# Antibody substitutions against an eL8/eL30-family protein

The target was a bacterial protein from the Terrabacteria group containing a ribosomal protein eL8/eL30/eS12/Gadd45 domain. Its largely helical site combined nonpolar surface with positively charged loops.

Target sequence, possibly one domain of the protein: MNKGALGLAYAARKVVIGQEEVVKALQKKQLHLVLLATDASDNTTKKIKDKTNTYQIQLIHTHTSLDISSAIGKKNIKVIGIKDKGFSMMLK

Starting antibody Fv: VH: QVQLVQSGAEVKKPGSSVKVSCKASGGTSKDYMTSWVRQAPGQGLEYLGYIISIVDLKNYNEKFKGRVTITADKSTSTAYMELSSLRSEDTAVYYCARNGDPEEGDYSPMAVWGQGTMVTVSS VL: DVVMTQSPLSLPVTLGQPASISCRSSQSLLDNAGDNFLNWFQQRPGQSPRRLIYKASNRSSGVPDRFSGSGSGTDFTLKISRVEAEDVGVYYCMQDRHSPWTFGQGTKLEIK

In silico complex, binder last:
């Protein structure tokens, strides 16, 4: 994962963090990409997979919570949404 | 370790334009945010805008929208700020600044500053 | 625009004594991930600004541990545990949560 790009996207306020906020942003059509931690719960995984499919937003489900969280200086981040197309292309 | 070196002082007439450069050296990454800030003589700091060159993402202070253009040349690690339609109140020191190192957990702006470029606008 | 209000604007301090500078924002700087987007800068006479603190409480690389930041939401404080002669200058807070980014008016620290 391009951790530098994710960190910059966070600094530019181009990310949405957490399951509920990501679902809201999907509903508002604000996202270009969703990162889902491989170690997210079954319930979170199902909900995010269903919602990203419904809104036709690409889902990346190949990185651990540790990888995603460390890129933005956090812990236990399971779901993150990308609001900018340029950053989404770098994170695919 | 990253150093930001800005272009030299400028004296300009009202109505003209100025373009200030900011070259980064000594760093290893070209994926940083470059911010621009000015300081009129004896006054505080004022944000102008930023650029993230790798995604061509720009943010401008709307006070200056239409007069400020921020660009970057990735091949030379140089950012530029151009201010048009200059007025006497634009006389200030113009600074560039870069965000911290994300690998050190520092994603916040303006960690490293250039030396400043004095722009004087007078008849 | 988010208004950043510093107090005091002038701060004479005796060498070796603590100093404290307050910064209040007109809007919350706390996001839903628990970060406060508040930075502190020092500008020594004749020099470029230097960032001391980011995200309210994190010291920038190379900043002495006598500098500390605290606060959350709208109220923030910069503390210097023991003022040294090199600490003379103007201190600014800045918020980077809301566009446009805005600075406080500055606090001039001087040795009395």
């Amino acid at each position: 994962m391009n951790k530098g790009a994710l960190g910059l996207a966070y600094a530019a306020r181009k990310v949405v963090i957490g399951q509920e906020e990501v679902v809201k942003a999907l509903q508002k059509k604000q996202l270009h990409l969703v990162l889902l931690a491989t170690d997210a719960s079954d319930n979170t995984t199902k909900k995010i997979k269903d919602k990203t499919n419904t809104y036709q937003i690409q889902l990346i489900h190949t990185h651990t919570s540790l990888d995603i969280s460390s890129a933005i200086g956090k812990k236990n981040i399971k779901v993150i949404g990308i609001k900018d197309k340029g950053f989404s292309m770098m994170l695919k | 370790q990253v150093q930001l070196v800005q272009s030299g002082a400028e004296v300009k007439k009202p109505g003209s334009s100025v373009k200030v450069s900011c070259k980064a050296s000594g760093g290893t990454s070209k994926d940083y945010m470059t911010s621009w800030v000015r300081q009129a003589p004896g006054q505080g700091l004022e944000y102008l805008g930023y650029i993230i060159s790798i995604v061509d993402l720009k943010n401008y202070n709307e006070k200056f929208k239409g007069r400020v253009t921020i660009t970057a040349d990735k091949s030379t690690s140089t950012a530029y700020m151009e201010l048009s339609s200059l007025r006497s109140e634009d006389t200030a020191v113009y600074y560039c600044a870069r965000n911290g190192d994300p690998e050190e957990g520092d994603y916040s702006p303006m960690a490293v500053w250039g030396q400043g470029t004095m722009v004087t606008v007078s008849s | 625009d988010v208004v950043m209000t510093q107090s005091p604007l002038s701060l004479p301090v005796t060498l070796g004594q603590p100093a404290s500078i307050s910064c209040r924002s007109s809007q919350s700087l706390l996001d839903n991930a628990g970060d406060n987007f508040l930075n502190w800068f020092q500008q020594r006479p004749g020099q470029s600004p230097r960032r001391l603190i980011y995200k309210a409480s994190n010291r920038s690389s190379g900043v002495p541990d006598r500098f500390s930041g605290s606060g959350s939401g709208t109220d923030f404080t910069l503390k210097i545990s023991r003022v040294e002669a090199e600490d003379v200058g103007v201190y600014y807070c800045m918020q980077d949560r809301h566009s446009p980014w805005t600075f406080g008016q500055g606090t001039k620290l001087e040795i009395k």

Numbering runs sequentially along each chain. Initially, heavy-chain Ile52, Ile54 and Val55, in the binding loop CDR-H2, covered target Gly86, Phe87 and Met90, while heavy-chain Tyr107 lay against target Gly7, Ala71 and Ile72. The light chain faced target Tyr10, Arg13 and Lys74.

All structures and binding changes here were computed, not measured. Each step modified the best design so far and was compared with it.

## Step 1: heavy-chain T34V/N99A

Heavy-chain T34V/N99A was predicted to weaken binding and was dropped. Position 34, in CDR-H1, had no lasting target contact with either side chain. In CDR-H3, Asn99 had grazed target Leu8, whereas alanine did not. Light-chain Ala33 gained contact with target Ile17, but these small shifts did not explain the decline.

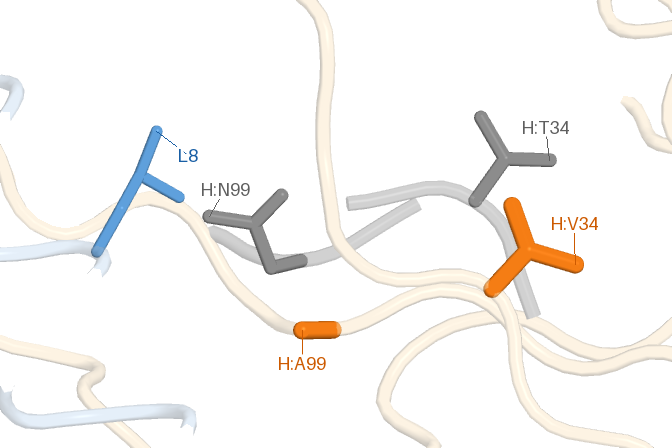
Heavy-chain T34V/N99A is shown with target Leu8, with old side chains gray, new ones orange and target residues blue. These views use one predicted model apiece and draw its polar contacts as dashes; the text goes by what most predictions agree on, which may be fewer bonds.

## Step 2: heavy-chain I54V, light-chain D35E

Heavy-chain I54V with light-chain D35E ranked lower and was not kept. Valine still reached target Met90. In CDR-L1, glutamate preserved the salt bridge to target Lys74 but lost aspartate's hydrogen bond to target Tyr10. The longer acid may have fitted less well, although the smaller valine could also have contributed.

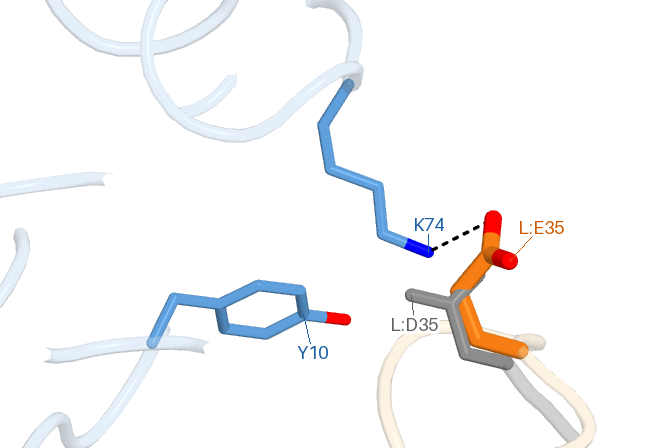
Light-chain D35E is shown with target Tyr10 and Lys74.

## Step 3: heavy-chain K58I

Heavy-chain K58I left predicted binding about the same and was not adopted. Neither lysine nor isoleucine at this CDR-H2 position engaged the target consistently, which probably explained why removing a charge mattered so little.

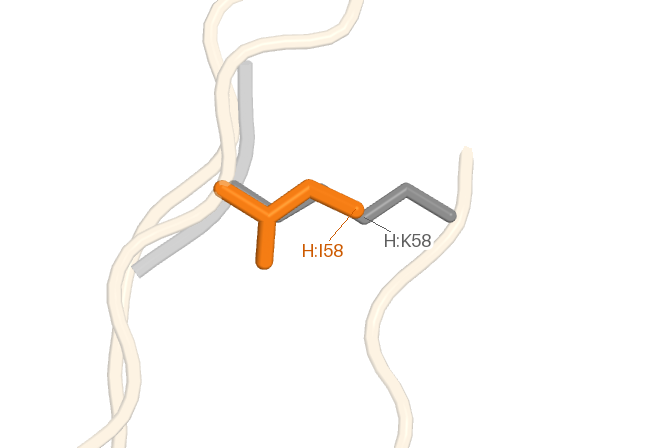
Heavy-chain K58I is shown, with no target residue near enough to draw.

## Step 4: heavy-chain N99T

With heavy-chain N99T, the ranking was essentially unchanged, and the starting design stayed. Threonine brushed target Leu8 just as asparagine had, suggesting that one small polar residue could stand in for the other.

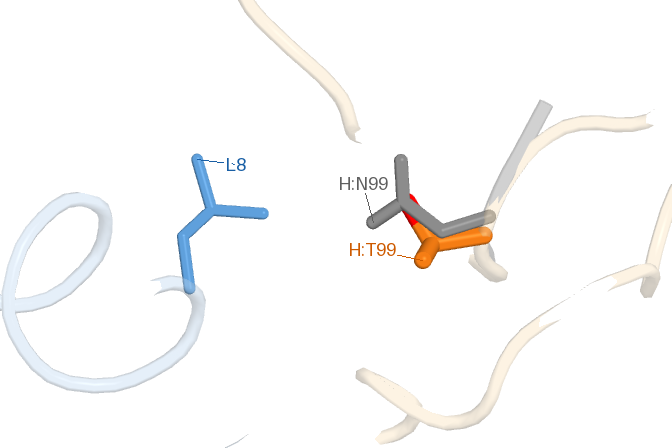
Heavy-chain N99T is shown with target Leu8.

## Step 5: heavy-chain V55I/P102I, light-chain D96N

Heavy-chain V55I/P102I with light-chain D96N ranked far lower and was discarded. Heavy-chain Ile55 kept valine's contacts with target Gly86, Phe87 and Met90, and Ile102 in CDR-H3 newly reached target Leu8. In CDR-L3, replacing Asp96 removed a salt bridge and a backbone hydrogen bond to target Arg13, while light-chain Arg97 came close to that arginine. Repulsion between the two positive charges may have outweighed the added packing, but no substitution was tested separately.

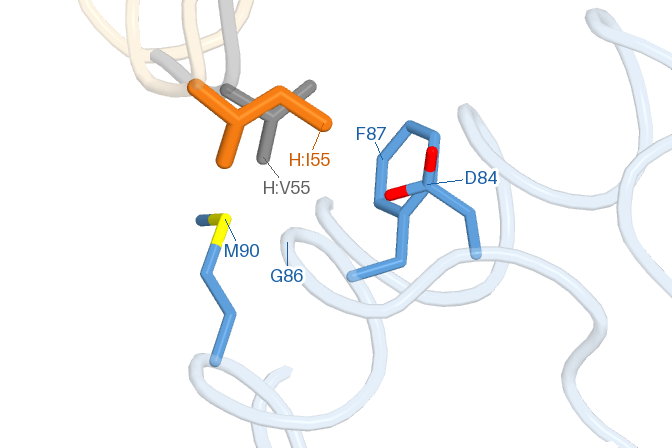
Heavy-chain V55I is shown with target Asp84, Gly86, Phe87 and Met90.

## Step 6: light-chain N32E/A33F/D35Q

With light-chain N32E/A33F/D35Q, the modelled interface deteriorated, so CDR-L1 stayed as it was. Glu32 lost asparagine's faint contacts with target Ile17 and Glu21, while Phe33 added packing against target Ile17, Lys74 and Ile77. Neutral Gln35 retained the hydrogen bond to target Tyr10 but lost the salt bridge to target Lys74. Light-chain Asp96 also lost its bridge to target Arg13, which light-chain Arg97 again approached. The extra nonpolar contact apparently could not offset poorer charge pairing.

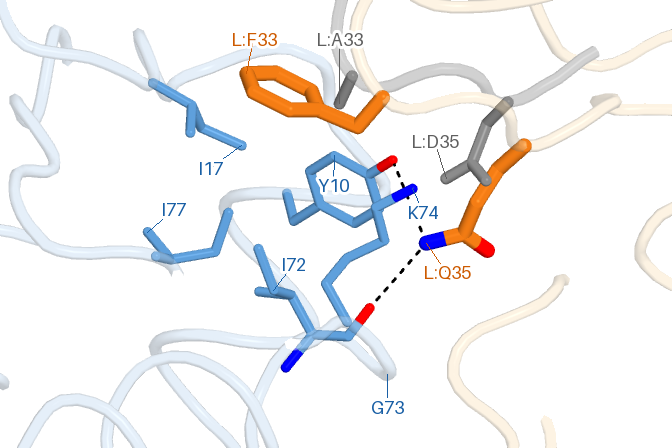
Light-chain A33F/D35Q is shown with target residues including Tyr10, Ile17, Lys74 and Ile77.

## Step 7: heavy-chain I52Y/L57I

Heavy-chain I52Y/L57I was predicted to weaken binding greatly and was rejected. In CDR-H2, Ile52 had rested against target Phe87 and Leu57 against target Lys14. The variant could not be placed reliably on the target, so its contacts were unknown. Crowding by the larger tyrosine was one possible cause.

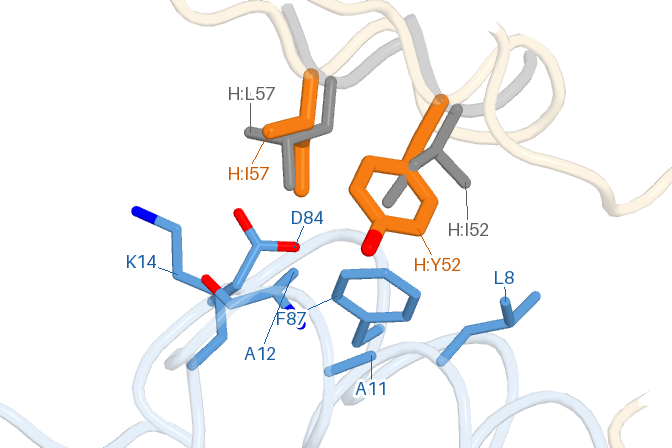
Heavy-chain I52Y/L57I is shown with target residues including Leu8, Lys14 and Phe87.

## Step 8: heavy-chain L57K, light-chain D35E

Heavy-chain L57K with light-chain D35E ranked far lower and was set aside. Again, no dependable binding geometry emerged. Lysine might have been repelled by target Lys14, which leucine had touched. However, D35E altered the partner of target Tyr10 and Lys74 and had also featured in the decline at step 2, so the cause remained uncertain.

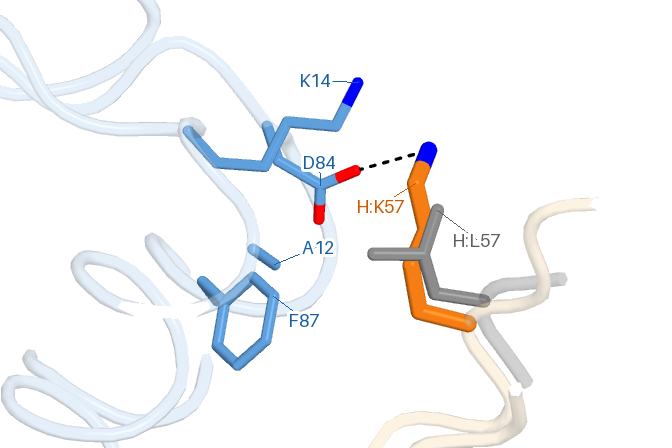
Heavy-chain L57K is shown with target Ala12, Lys14, Asp84 and Phe87.

## Step 9: light-chain F37Y

Light-chain F37Y was predicted to weaken binding, and phenylalanine stayed. Its ring, in CDR-L1, had lain against target Tyr10 and Arg13. Tyrosine kept the arginine contact but exchanged packing against target Tyr10 for a hydrogen bond, while heavy-chain Tyr107 gained contact with that residue. A hydroxyl must shed water to enter an interface, and the new bond may not have repaid that cost.

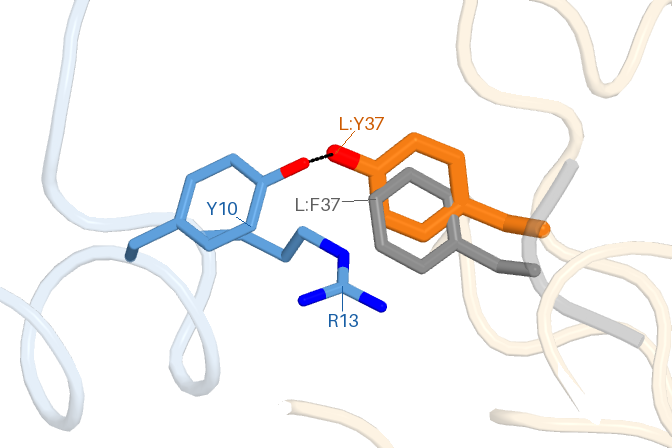
Light-chain F37Y is shown with target Tyr10 and Arg13.

## Step 10: heavy-chain V55R/L57D

With heavy-chain V55R/L57D, the modelled interface deteriorated sharply, and neither substitution was kept. Arg55 preserved valine's contacts with target Gly86, Phe87 and Met90 but brought a charge to that nonpolar patch. Asp57 replaced packing against target Lys14 with a salt bridge, yet also sat near negatively charged target Asp84. Either mismatch could have outweighed the new attraction.

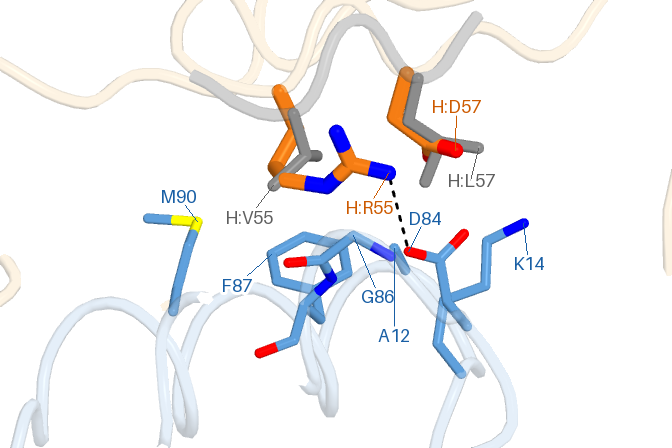
Heavy-chain V55R/L57D is shown with target residues including Lys14, Asp84, Phe87 and Met90.

## Step 11: heavy-chain Y50R, light-chain F37E

Heavy-chain Y50R with light-chain F37E ranked lower and was dropped. Position 50, in CDR-H2, only skimmed target Ala12 before and after. Light-chain Glu37 lost the ring's contact with target Tyr10. It formed a salt bridge with target Arg13, as did light-chain Asp31, while light-chain Asp96 lost its own. Heavy-chain Met33 also left target Ala11. The new charge pairs seemingly did not compensate, though the two substitutions could not be separated.

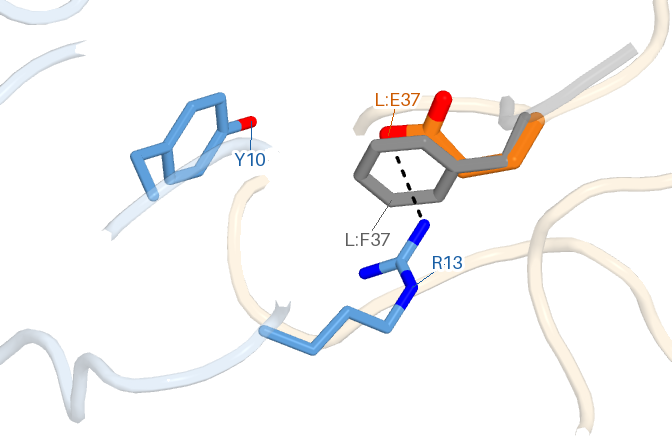
Light-chain F37E is shown with target Tyr10 and Arg13.

## Step 12: light-chain R97Q

Light-chain R97Q was predicted to strengthen binding and became the best design so far. In CDR-L3, Arg97 had made only glancing contact with target Arg13, whereas glutamine hydrogen-bonded to it. This lone substitution plausibly helped by replacing a like charge with a neutral amide that could accept a hydrogen bond.

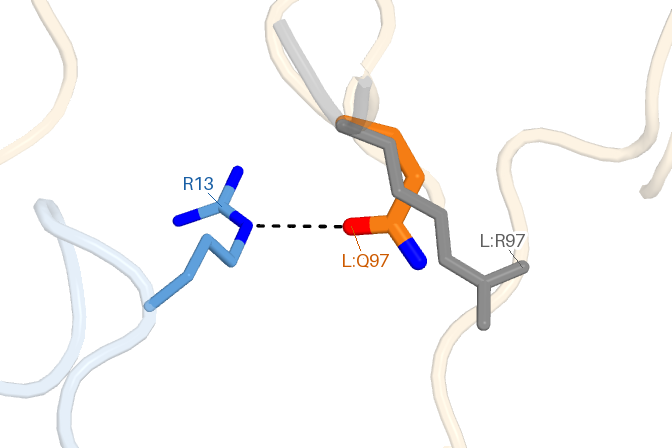
Light-chain R97Q is shown with target Arg13.

## Step 13: heavy-chain K58I/N99T, light-chain D96S

Added to the R97Q design, heavy-chain K58I/N99T with light-chain D96S ranked far higher, and all three were carried forward. Heavy-chain Ile58 remained out of steady contact, and Thr99 still only grazed target Leu8. Light-chain Ser96 gave up aspartate's salt bridge and backbone hydrogen bond, merely brushing target Ala11 and Arg13. Heavy-chain Ile54 and Val55 also lost their packing against target Met90.

These contacts did not explain the gain. Both heavy-chain substitutions had been neutral individually, which hinted at D96S, but a combined effect or a dependence on light-chain Gln97 remained possible.

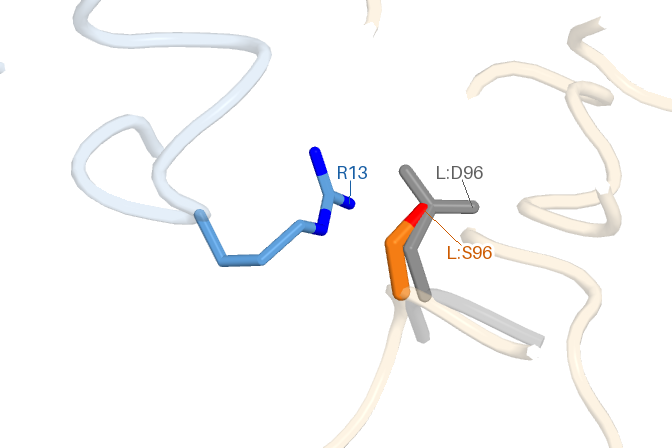
Light-chain D96S is shown with target Arg13.

## Step 14: light-chain F37D/K55F/Q97Y

Light-chain F37D/K55F/Q97Y was predicted to weaken binding substantially and was discarded. Asp37 traded aromatic packing against target Tyr10 and Arg13 for a salt bridge to the latter. In CDR-L2, Phe55 settled against target Tyr10, which lysine had scarcely reached. Tyr97 touched target Arg13 without glutamine's hydrogen bond. Losing that bond and the Phe37 ring were plausible causes, consistent with steps 9, 11 and 12.

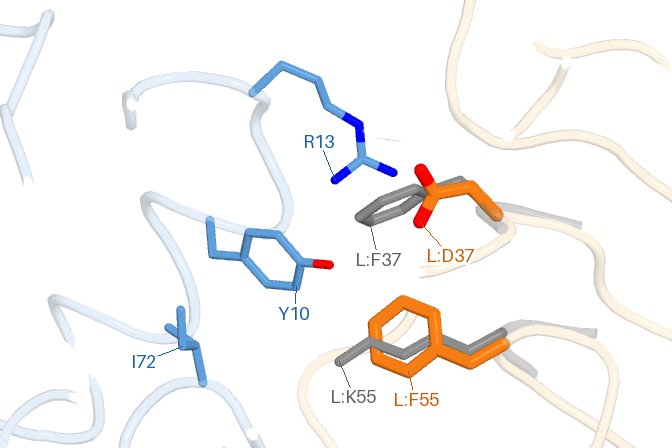
Light-chain F37D/K55F is shown with target Tyr10, Arg13 and Ile72.

## Step 15: heavy-chain V55Y/L57I

With heavy-chain V55Y/L57I, the modelled interface improved, and both were kept. Val55 had covered target Gly86 and Phe87. Tyrosine instead packed against target Ala5 and Met90 and hydrogen-bonded to target Asn2. Position 57 shifted from target Lys14 onto the surface valine had vacated, so the pair may have worked together. Light-chain Asp31 and Gln97 gained packing around target Arg13, although heavy-chain Met33 and light-chain Asp35 lost some elsewhere. That L57I was tolerated here made I52Y the likelier problem in step 7.

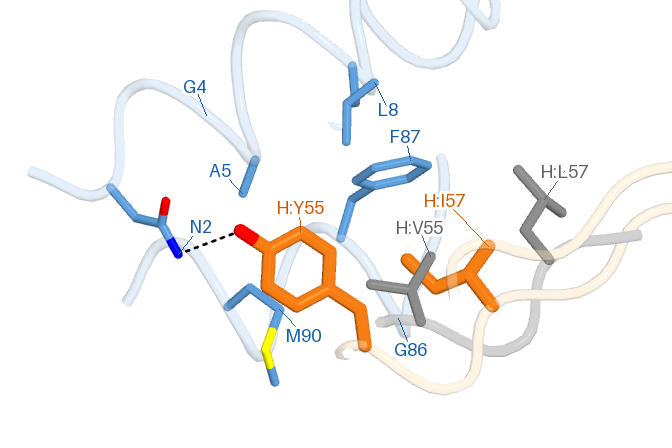
Heavy-chain V55Y/L57I is shown with target residues including Asn2, Ala5, Gly86, Phe87 and Met90.

## The resulting design

The best design overall carried heavy-chain V55Y/L57I/K58I/N99T and light-chain D96S/R97Q. It ranked far higher than the start, and its interface was predicted with confidence.

Final sequence: VH: QVQLVQSGAEVKKPGSSVKVSCKASGGTSKDYMTSWVRQAPGQGLEYLGYIISIYDIINYNEKFKGRVTITADKSTSTAYMELSSLRSEDTAVYYCARTGDPEEGDYSPMAVWGQGTMVTVSS VL: DVVMTQSPLSLPVTLGQPASISCRSSQSLLDNAGDNFLNWFQQRPGQSPRRLIYKASNRSSGVPDRFSGSGSGTDFTLKISRVEAEDVGVYYCMQSQHSPWTFGQGTKLEIK

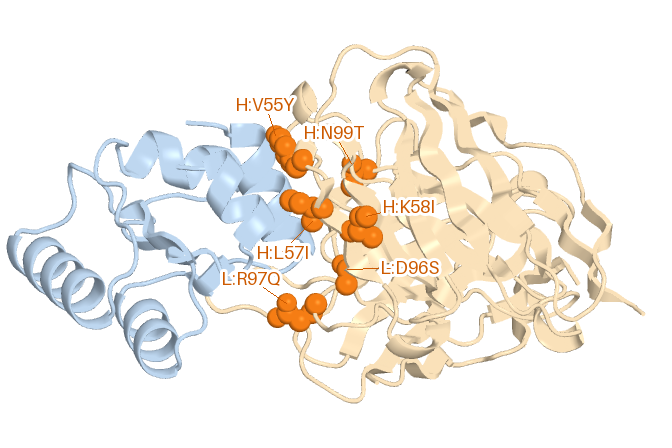
The whole final complex is shown with the target pale blue, the antibody pale orange and side chains differing from the start as orange spheres.

## What the predictions favored

On the heavy chain, the predictions favored uncharged, largely hydrophobic side chains: Ile52 against target Leu8 and Phe87, Ile57 against target Gly86 and Phe87, and Tyr55 reaching target Asn2, Ala5 and Met90. Heavy-chain Tyr107, never varied, covered target Gly4, Gly7 and Leu8.

On the light chain, they favored Phe37 against target Tyr10 and Arg13, the short acid Asp35 between target Tyr10 and Lys74, and neutral Gln97 hydrogen-bonding to target Arg13. Small Ser96 suited this final setting, in which light-chain Asp31 supplied the salt bridge to that arginine.

The changes to avoid, mostly judged in combinations, were charges at heavy-chain positions 55 and 57, a bulky ring at heavy-chain position 52, and replacements of light-chain Asp35 or Phe37. An added salt bridge or hydrogen bond was an unreliable guide to predicted binding, especially when it displaced existing packing.